The target was a DUF3024 domain-containing protein: MAFNDLEFHAIKKEVEVFVESIRPPVHIRDGLDIVFTIDDQSIEIGEKRPVWRGEPGEFSVLASVKITYVRTGSEWKLYWMRASERWELYQTVDTLTEALEIVRADTHCCFFG

The starting design was a 65-residue minibinder: MSKAEFERMKFLPMLARWAYLELKQAGYDLTEARAAMERLDEAYENGDPAEIQRILEDLQNRYLA

The predicted pose of the binder on its target:
């Protein structure tokens, strides 16, 4: 079940604050930035880079973090993206805040690199 | 491989994914690169740094030399 309006706004705000805290300095962002999307019950965070040999202003995004709310268990599943483009479960946690803190620490260097 | 080199290889999923996408955008035939990504997943999961290094070196020689 998708997020309702109140849930969506609270989640979007928390993810916006988190992403701002890990974004590169402004002068780097034309070459590498961090972006996110929220769709249904999932948040995806990824790296944004210019298309190699592309037109100015063309970018590609590769998502490397997926965080999915599981309403039946009141829990959040944190996934990372393998080289083969398969999402793999990293950890199940109780709150979005906890999932984001794990991503920030990146102790096993699975999310950004 | 040194310990530092092995720790840096933990970042290689994103590096490999960007390299793969860039080669695709440039029109290269990626049949072997796709297979190598599957083997890289397995080598990383198995903790086999020699195989990881061999796969990465082969990709580098094939596409990025």
């Amino acid at each position: 079940m998708a997020f309702n309006d109140l849930e969506f706004h609270a989640i979007k705000k928390e993810v916006e604050v988190f992403v701002e805290s890990i974004r590169p300095p402004v002068h780097i962002r034309d070459g590498l930035d961090i972006v996110f999307t929220i769709d249904d019950q999932s948040i995806e965070i990824g790296e944004k880079r210019p298309v190699w040999r592309g037109e100015p202003g063309e970018f590609s995004v590769l998502a490397s973090v997926k965080i999915t709310y599981v309403r039946t268990g009141s829990e959040w599943k944190l996934y990372w993206m393998r080289a083969s483009e398969r999402w793999e479960l990293y950890q199940t946690v109780d709150t979005l805040t906890e999932a984001l803190e794990i991503v920030r620490a990146d102790t096993h260097c699975c999310f950004f690199g | 491989m040194s310990k530092a080199e092995f720790e840096r290889m933990k970042f290689l999923p994103m590096l490999a994914r960007w390299a793969y996408l860039e080669l695709k955008q440039a029109g290269y035939d990626l049949t072997e690169a796709r297979a190598a990504m599957e083997r890289l997943d397995e080598a990383y999961e198995n903790g086999d740094p020699a195989e990881i290094q061999r796969i990465l070196e082969d990709l580098q020689n094939r596409y990025l030399a």

The site spanned several target strands and their loops. The binder's first helix lay across target E47, R49, S60 and L62, reaching W52 at one end and the loop from H108 to G113 at the other. Its second helix met the target's turn from R82 to R86.

All structures and binding effects described here were computed predictions, not measurements. Each variant was made from the best design so far, called the parent sequence, and compared with it.

## Variant 1: W18→H

Binder W18, on the first helix, hydrogen-bonded to target E47 and packed against E47, R49, S60 and L62. Against the parent sequence, W18→H was predicted to give a poorer binder. No reliable pose emerged, but the smaller, more polar ring probably covered this strand surface less well.

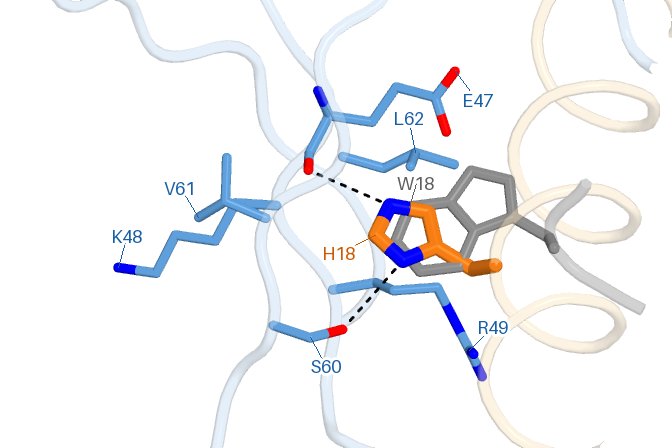
W18→H near target E47, R49, S60 and L62, with the old side chain gray, the new one orange and target residues blue. Each close-up shows one of several predicted models, with close polar atoms joined by dashes; the discussion ignores those that don't recur across predictions.

## Variant 2: Q25→E

Further along that helix, Q25 touched target V51 and hydrogen-bonded to S60. According to the model, Q25→E likely diminished binding. The variant could not be placed confidently. Glutamate keeps glutamine's shape but gains a charge and loses a hydrogen-bond donor, either of which may have been costly here.

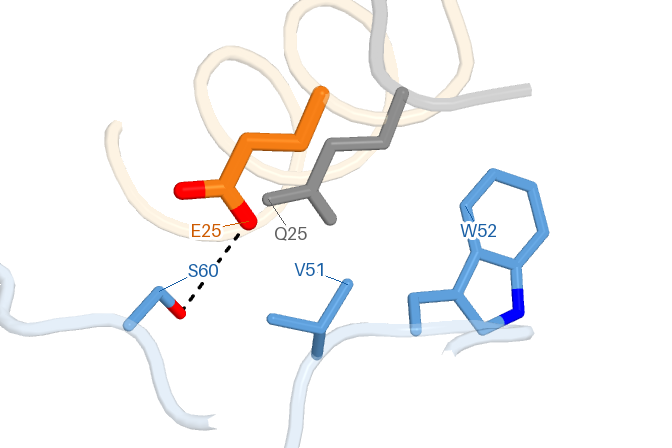
Q25→E beside target V51, W52 and S60.

## Variant 3: D41→S

On the second helix, D41 formed salt bridges with target R82 and R86 and hydrogen bonds with R82, A83 and S84. When binding was computed, D41→S hurt it. The new geometry was uncertain, but a neutral hydroxyl was unlikely to replace a carboxylate that engaged both the arginines and the turn's backbone.

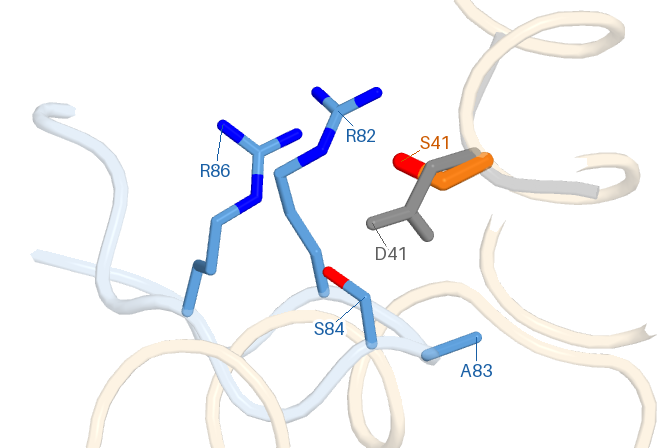
D41→S laid onto the parent's pose, with target R82, A83, S84 and R86.

## Variant 4: F11→L/E22→M/R34→N

On the first helix, F11 rested on target C109 and G113, and E22 on target W52. Second-helix R34 grazed target S84. F11→L/E22→M/R34→N was predicted to bind more poorly than the parent sequence. There was no dependable pose, and the loss could not be assigned to any single substitution.

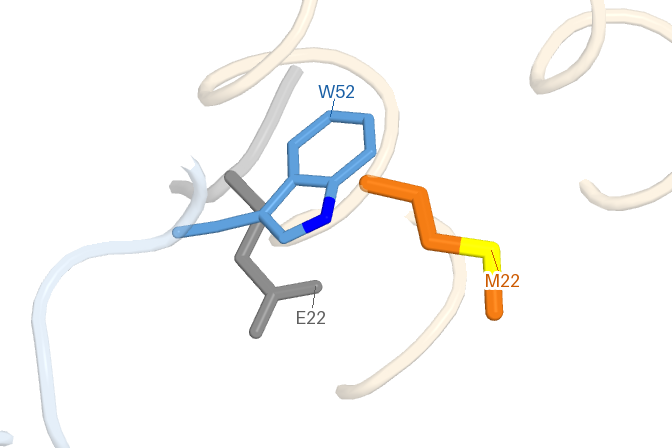
E22→M laid onto the parent's pose, beside target W52.

## Variant 5: K10→A

Binder K10, early in the first helix, only brushed target H108 and C109. The model indicated that K10→A likely weakened binding. It offered no trustworthy placement, and the lysine's faint contacts did not explain the result.

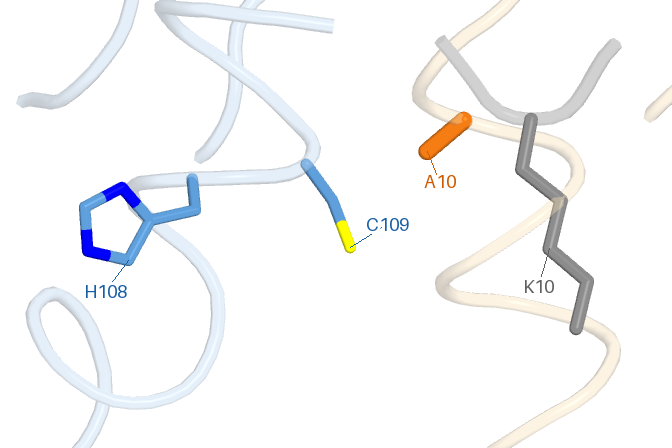
K10→A near target H108 and C109.

## Variant 6: F11→N/E22→F/D41→A

Binder F11 lay against target C109 and G113, binder E22 against target W52, and binder D41 against the target's R82 turn. In the computed evaluation, F11→N/E22→F/D41→A hurt binding, and the pose was unresolved. Losing the D41 carboxylate plausibly contributed, as with serine, although the other substitutions could also have mattered.

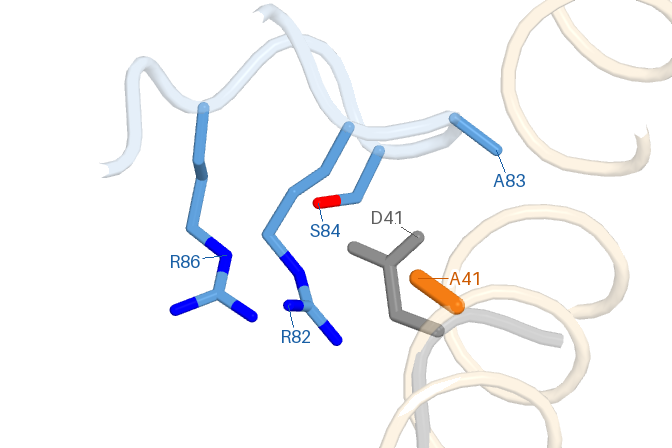
D41→A laid onto the parent's pose, with target R82, A83, S84 and R86.

## Variant 7: W18→E/E22→L/M37→I

Binder W18 covered the target strands around L62, E22 touched target W52, and second-helix M37 touched target A83. Relative to the parent sequence, W18→E/E22→L/M37→I was predicted to make a poorer binder. No convincing complex emerged. Replacing a large ring with an acid near target E47 was a possible cause, though not an isolated one.

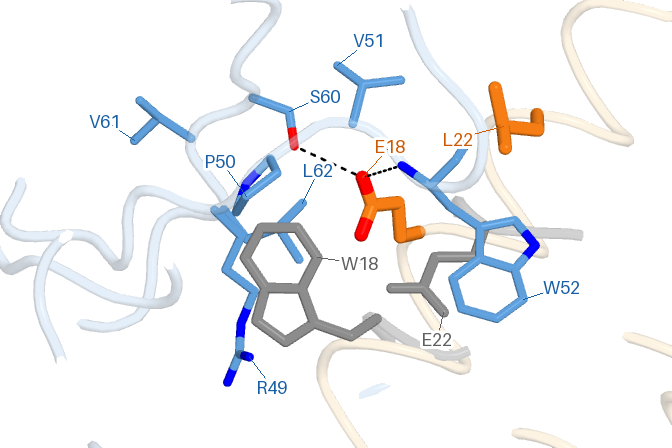
W18→E/E22→L with target R49, W52, S60 and L62.

## Variant 8: E22→D

The parent sequence was still the starting design, whose E22 leaned on target W52. By the model's account, E22→D likely enhanced binding, and it was carried forward.

D22 still touched W52, while binder F11 lost contact with target C109 and binder P13 with target A83. The shorter acid may have given up less flexibility on meeting the ring, but the contacts showed no clear cause.

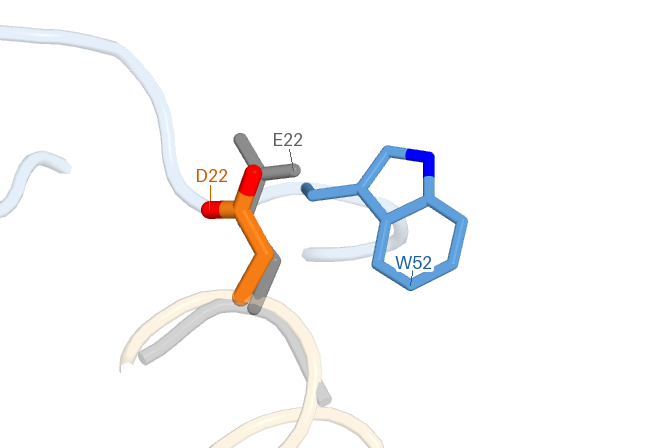
E22→D beside target W52.

## Variant 9: R17→W

Midway along the first helix, R17 packed against target L62, M81 and A83, hydrogen-bonded to the A63 backbone and formed a salt bridge with E85. When binding was modelled, R17→W hurt it badly. No reliable pose remained. A rigid, neutral ring probably could not reproduce arginine's flexible stem and charged, hydrogen-bonding tip.

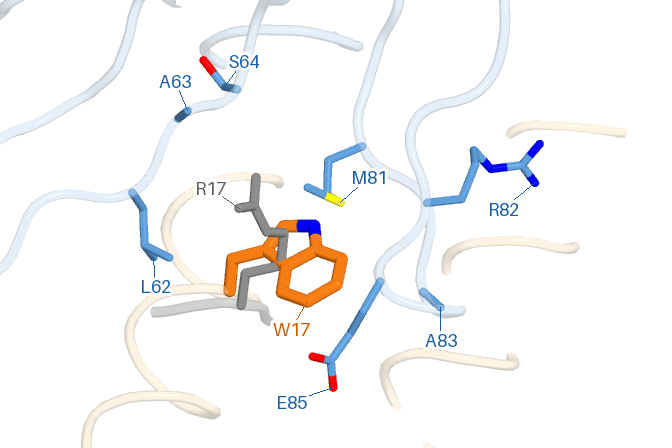
R17→W among target L62, A63, M81, A83 and E85.

## Variant 10: R17→P

The same binder arginine, which linked the target's A63 backbone with E85, was changed to proline. Against the parent sequence, R17→P was predicted to leave a far poorer binder, with no settled placement. Proline lacks both the reach for those contacts and a backbone amide hydrogen, so it may also have disturbed the helix.

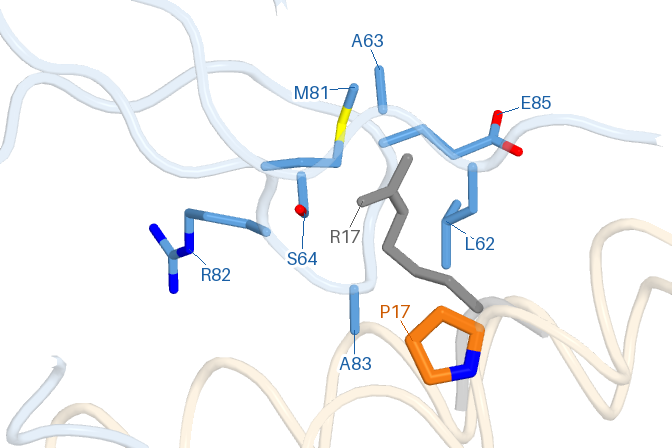
R17→P among target L62, A63, M81, A83 and E85.

## Variant 11: E45→D

Second-helix E45 formed a salt bridge with target R82 but also sat near the negatively charged target E88. The model suggested that E45→D likely strengthened binding, and it joined the parent sequence.

D45 kept the salt bridge. Binder M14 gained contact with target L62, while binder L40 eased away from target A83. Shortening the acid may have reduced repulsion from E88 while preserving the attraction to R82.

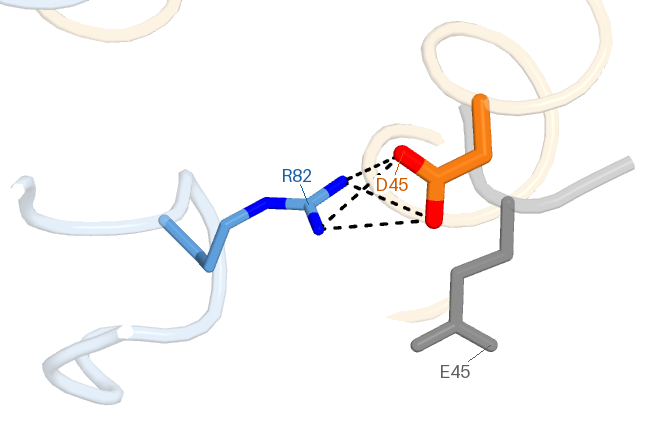
E45→D beside target R82.

## Variant 12: L40→V

Second-helix L40 now only skimmed target A83. Binding was computed for L40→V, which helped, and the substitution was kept.

V40 packed against A83, suggesting that a compact side chain fitted the turn better. The first helix also changed its contacts: R17 gained a hydrogen bond to target S64, Y20 packed against target E85, and K24 formed a salt bridge with that glutamate. Binder M14 lost its contacts with target E47, L62 and S64.

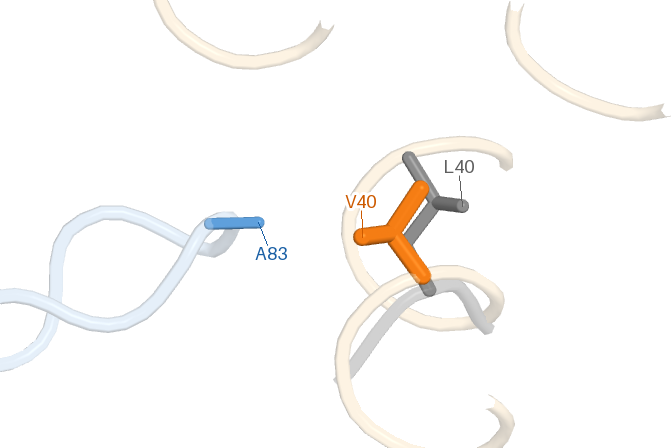
L40→V beside target A83.

## Variant 13: P13→A/L15→A/Y44→E

First-helix P13 and L15 had no persistent target contacts at this stage. Second-helix Y44 rested on target W80 and hydrogen-bonded to the H108 backbone. P13→A/L15→A/Y44→E was predicted to give a better binder than the parent sequence, and all three substitutions were retained.

E44 still touched W80 and added a salt bridge to target R82, while neither alanine made steady contact. Binder F6 gained packing with target H108, as did binder L21 and Q25 with target S60. Hydrogen bonds from binder R17 to target S64 and binder Y28 to target R53 disappeared. The new charge pair, a more regular helix without proline, or both could have helped.

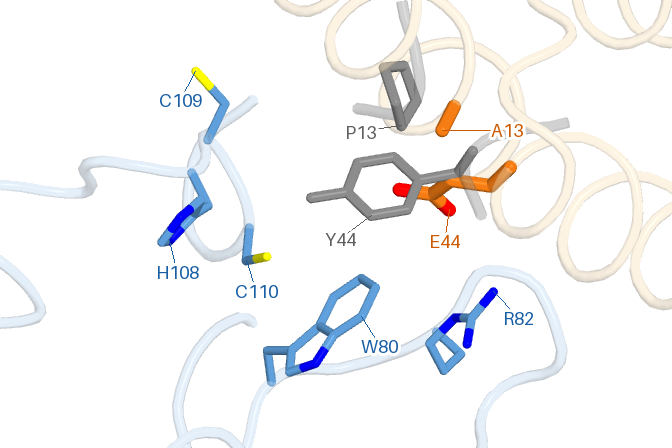
P13→A/Y44→E with target W80, R82 and H108.

## Variant 14: A26→M

Near the end of the first helix, A26 touched target W52. According to the model, A26→M likely had little effect on binding, so alanine stayed. M26 also touched W52, and binder Q25 gained contact with target V51. A methyl group apparently provided enough packing here.

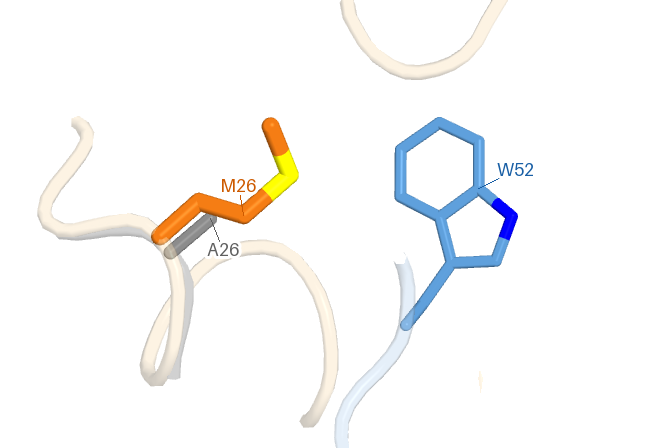
A26→M beside target W52.

## Variant 15: A13→P

First-helix A13 made no lasting contact with the target. In the computed evaluation, A13→P hurt binding severely, and the binder could not be positioned reliably. Proline probably distorted the helix that presented R17 and W18. Earlier parent sequences had been modelled in place with P13, so its cost may have depended on the surrounding substitutions.

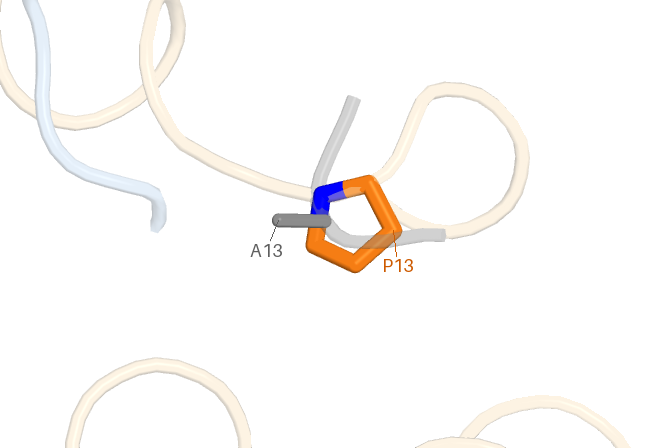
A13→P laid onto the parent's pose, with no target residue close enough to draw.

## Variant 16: M14→S/R17→T/E44→K

Binder M14 now touched target F112 and G113. Binder R17 engaged target L62, A63, M81 and A83, and binder E44 met target W80 and R82. Against the parent sequence, M14→S/R17→T/E44→K was predicted to make a much poorer binder.

S14 made only glancing contacts, and T17 kept only L62. K44 lost the R82 salt bridge, though it touched target W80 and C109 and hydrogen-bonded to the C109 and G113 backbones. Losing arginine's reach and reversing the charge near R82 were both plausible causes, but could not be separated.

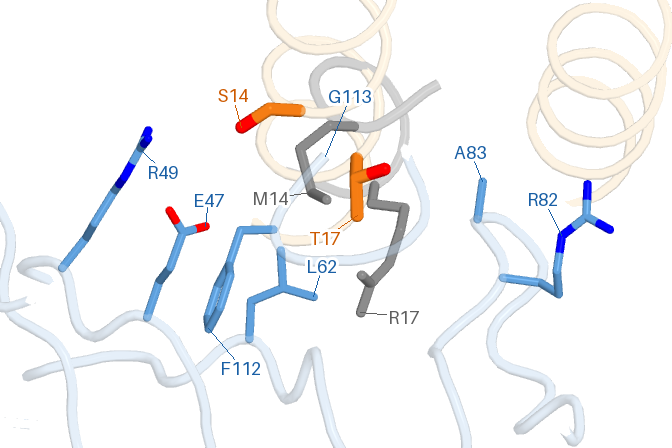
M14→S/R17→T with target L62, A83, F112 and G113.

## Variant 17: M14→Y

Binder M14, lying against target F112 and G113, was next changed alone. The model indicated that M14→Y likely left binding about the same, and methionine stayed. Y14 hydrogen-bonded to target E47 and packed against E47, L62 and G113, while binder K10 gained contact with target C110. Tyrosine seemed to trade one set of contacts for another of similar worth.

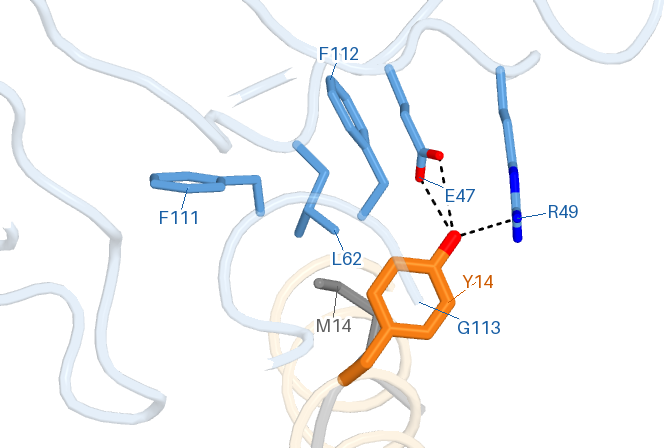
M14→Y with target E47, L62, F112 and G113.

## Variant 18: W18→Y/L21→V/E44→Q

On the first helix, W18 covered target E47, R49 and L62, and L21 covered target S60 and L62. Binder E44 touched target W80 and paired with R82. When binding was modelled, W18→Y/L21→V/E44→Q hurt it.

Y18 hydrogen-bonded to E47 and still touched R49 and L62, but V21 kept only L62 and Q44 only W80. Each substitution was conservative, yet together they probably sacrificed too much packing and charge pairing.

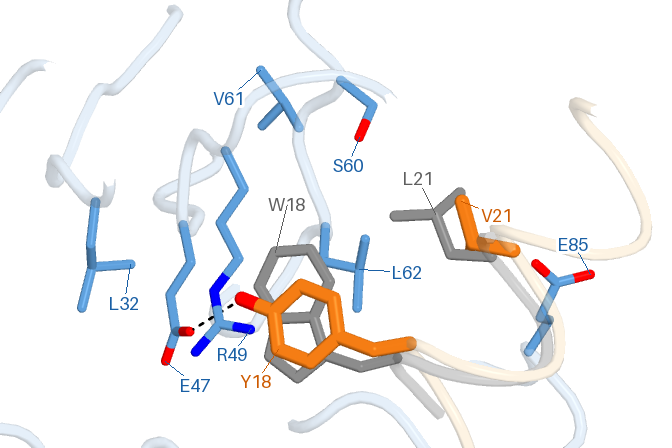
W18→Y/L21→V with target E47, R49, S60 and L62.

## Variant 19: F6→Y/K10→S/Y20→N

Along the first helix, F6, K10 and Y20 rested on target H108, C109 and E85, respectively. F6→Y/K10→S/Y20→N was predicted to bind far more poorly than the parent sequence.

Y6 touched H108 and C109, S10 hydrogen-bonded to the target backbone at C109 and F112, and N20 hydrogen-bonded to E85. Binder L21 and Q25 lost their packing against target S60. New hydrogen bonds must repay the cost of displacing water, and these may not have offset the lost packing. No single substitution could be blamed.

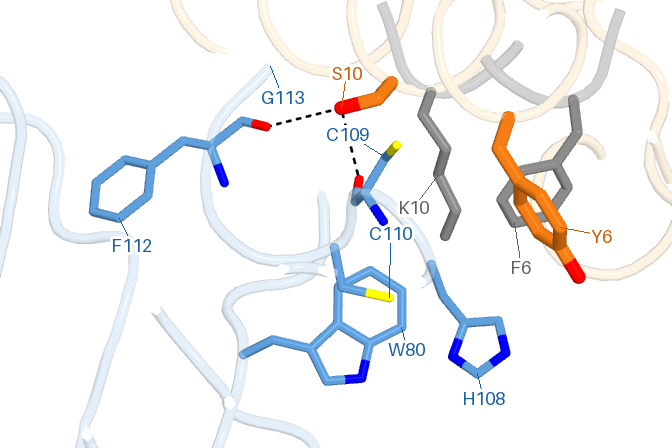
F6→Y/K10→S with target H108, C109 and F112.

## The best design

Variant 13 was the best overall: MSKAEFERMKFLAMAARWAYLDLKQAGYDLTEARAAMERVDEAEDNGDPAEIQRILEDLQNRYLA

It carried P13→A/L15→A/E22→D/L40→V/Y44→E/E45→D. It was predicted to bind far better than the starting design, and its interface was modelled with confidence.

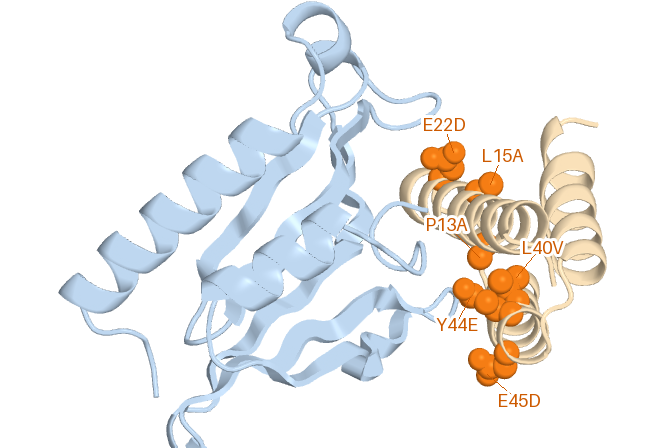
The final complex, with the target pale blue, the binder pale orange and side chains that differ from the start as orange spheres.

## What this target wants

On the first helix, the predictions favored arginine at 17 to reach the target's A63 backbone, with tryptophan at 18 and leucine at 21 covering the surface around target L62. They preferred lysine to alanine at 10, glutamine to glutamate at 25, and aspartate to glutamate at 22, beside target W52. Positions 14 and 26 tolerated tyrosine and methionine, respectively, without benefit.

On the second helix, they favored acids around target R82. D41 also engaged the turn's backbone and target R86, D45 outperformed glutamate, and E44 added a salt bridge, although it was never tested alone. Compact valine at 40 suited target A83.

The predictions argued against proline at binder positions 13 or 17, replacing R17, shrinking W18 or neutralizing D41. Extra hydrogen bonds did not rescue predicted binding in variants that also gave up packing or a salt bridge.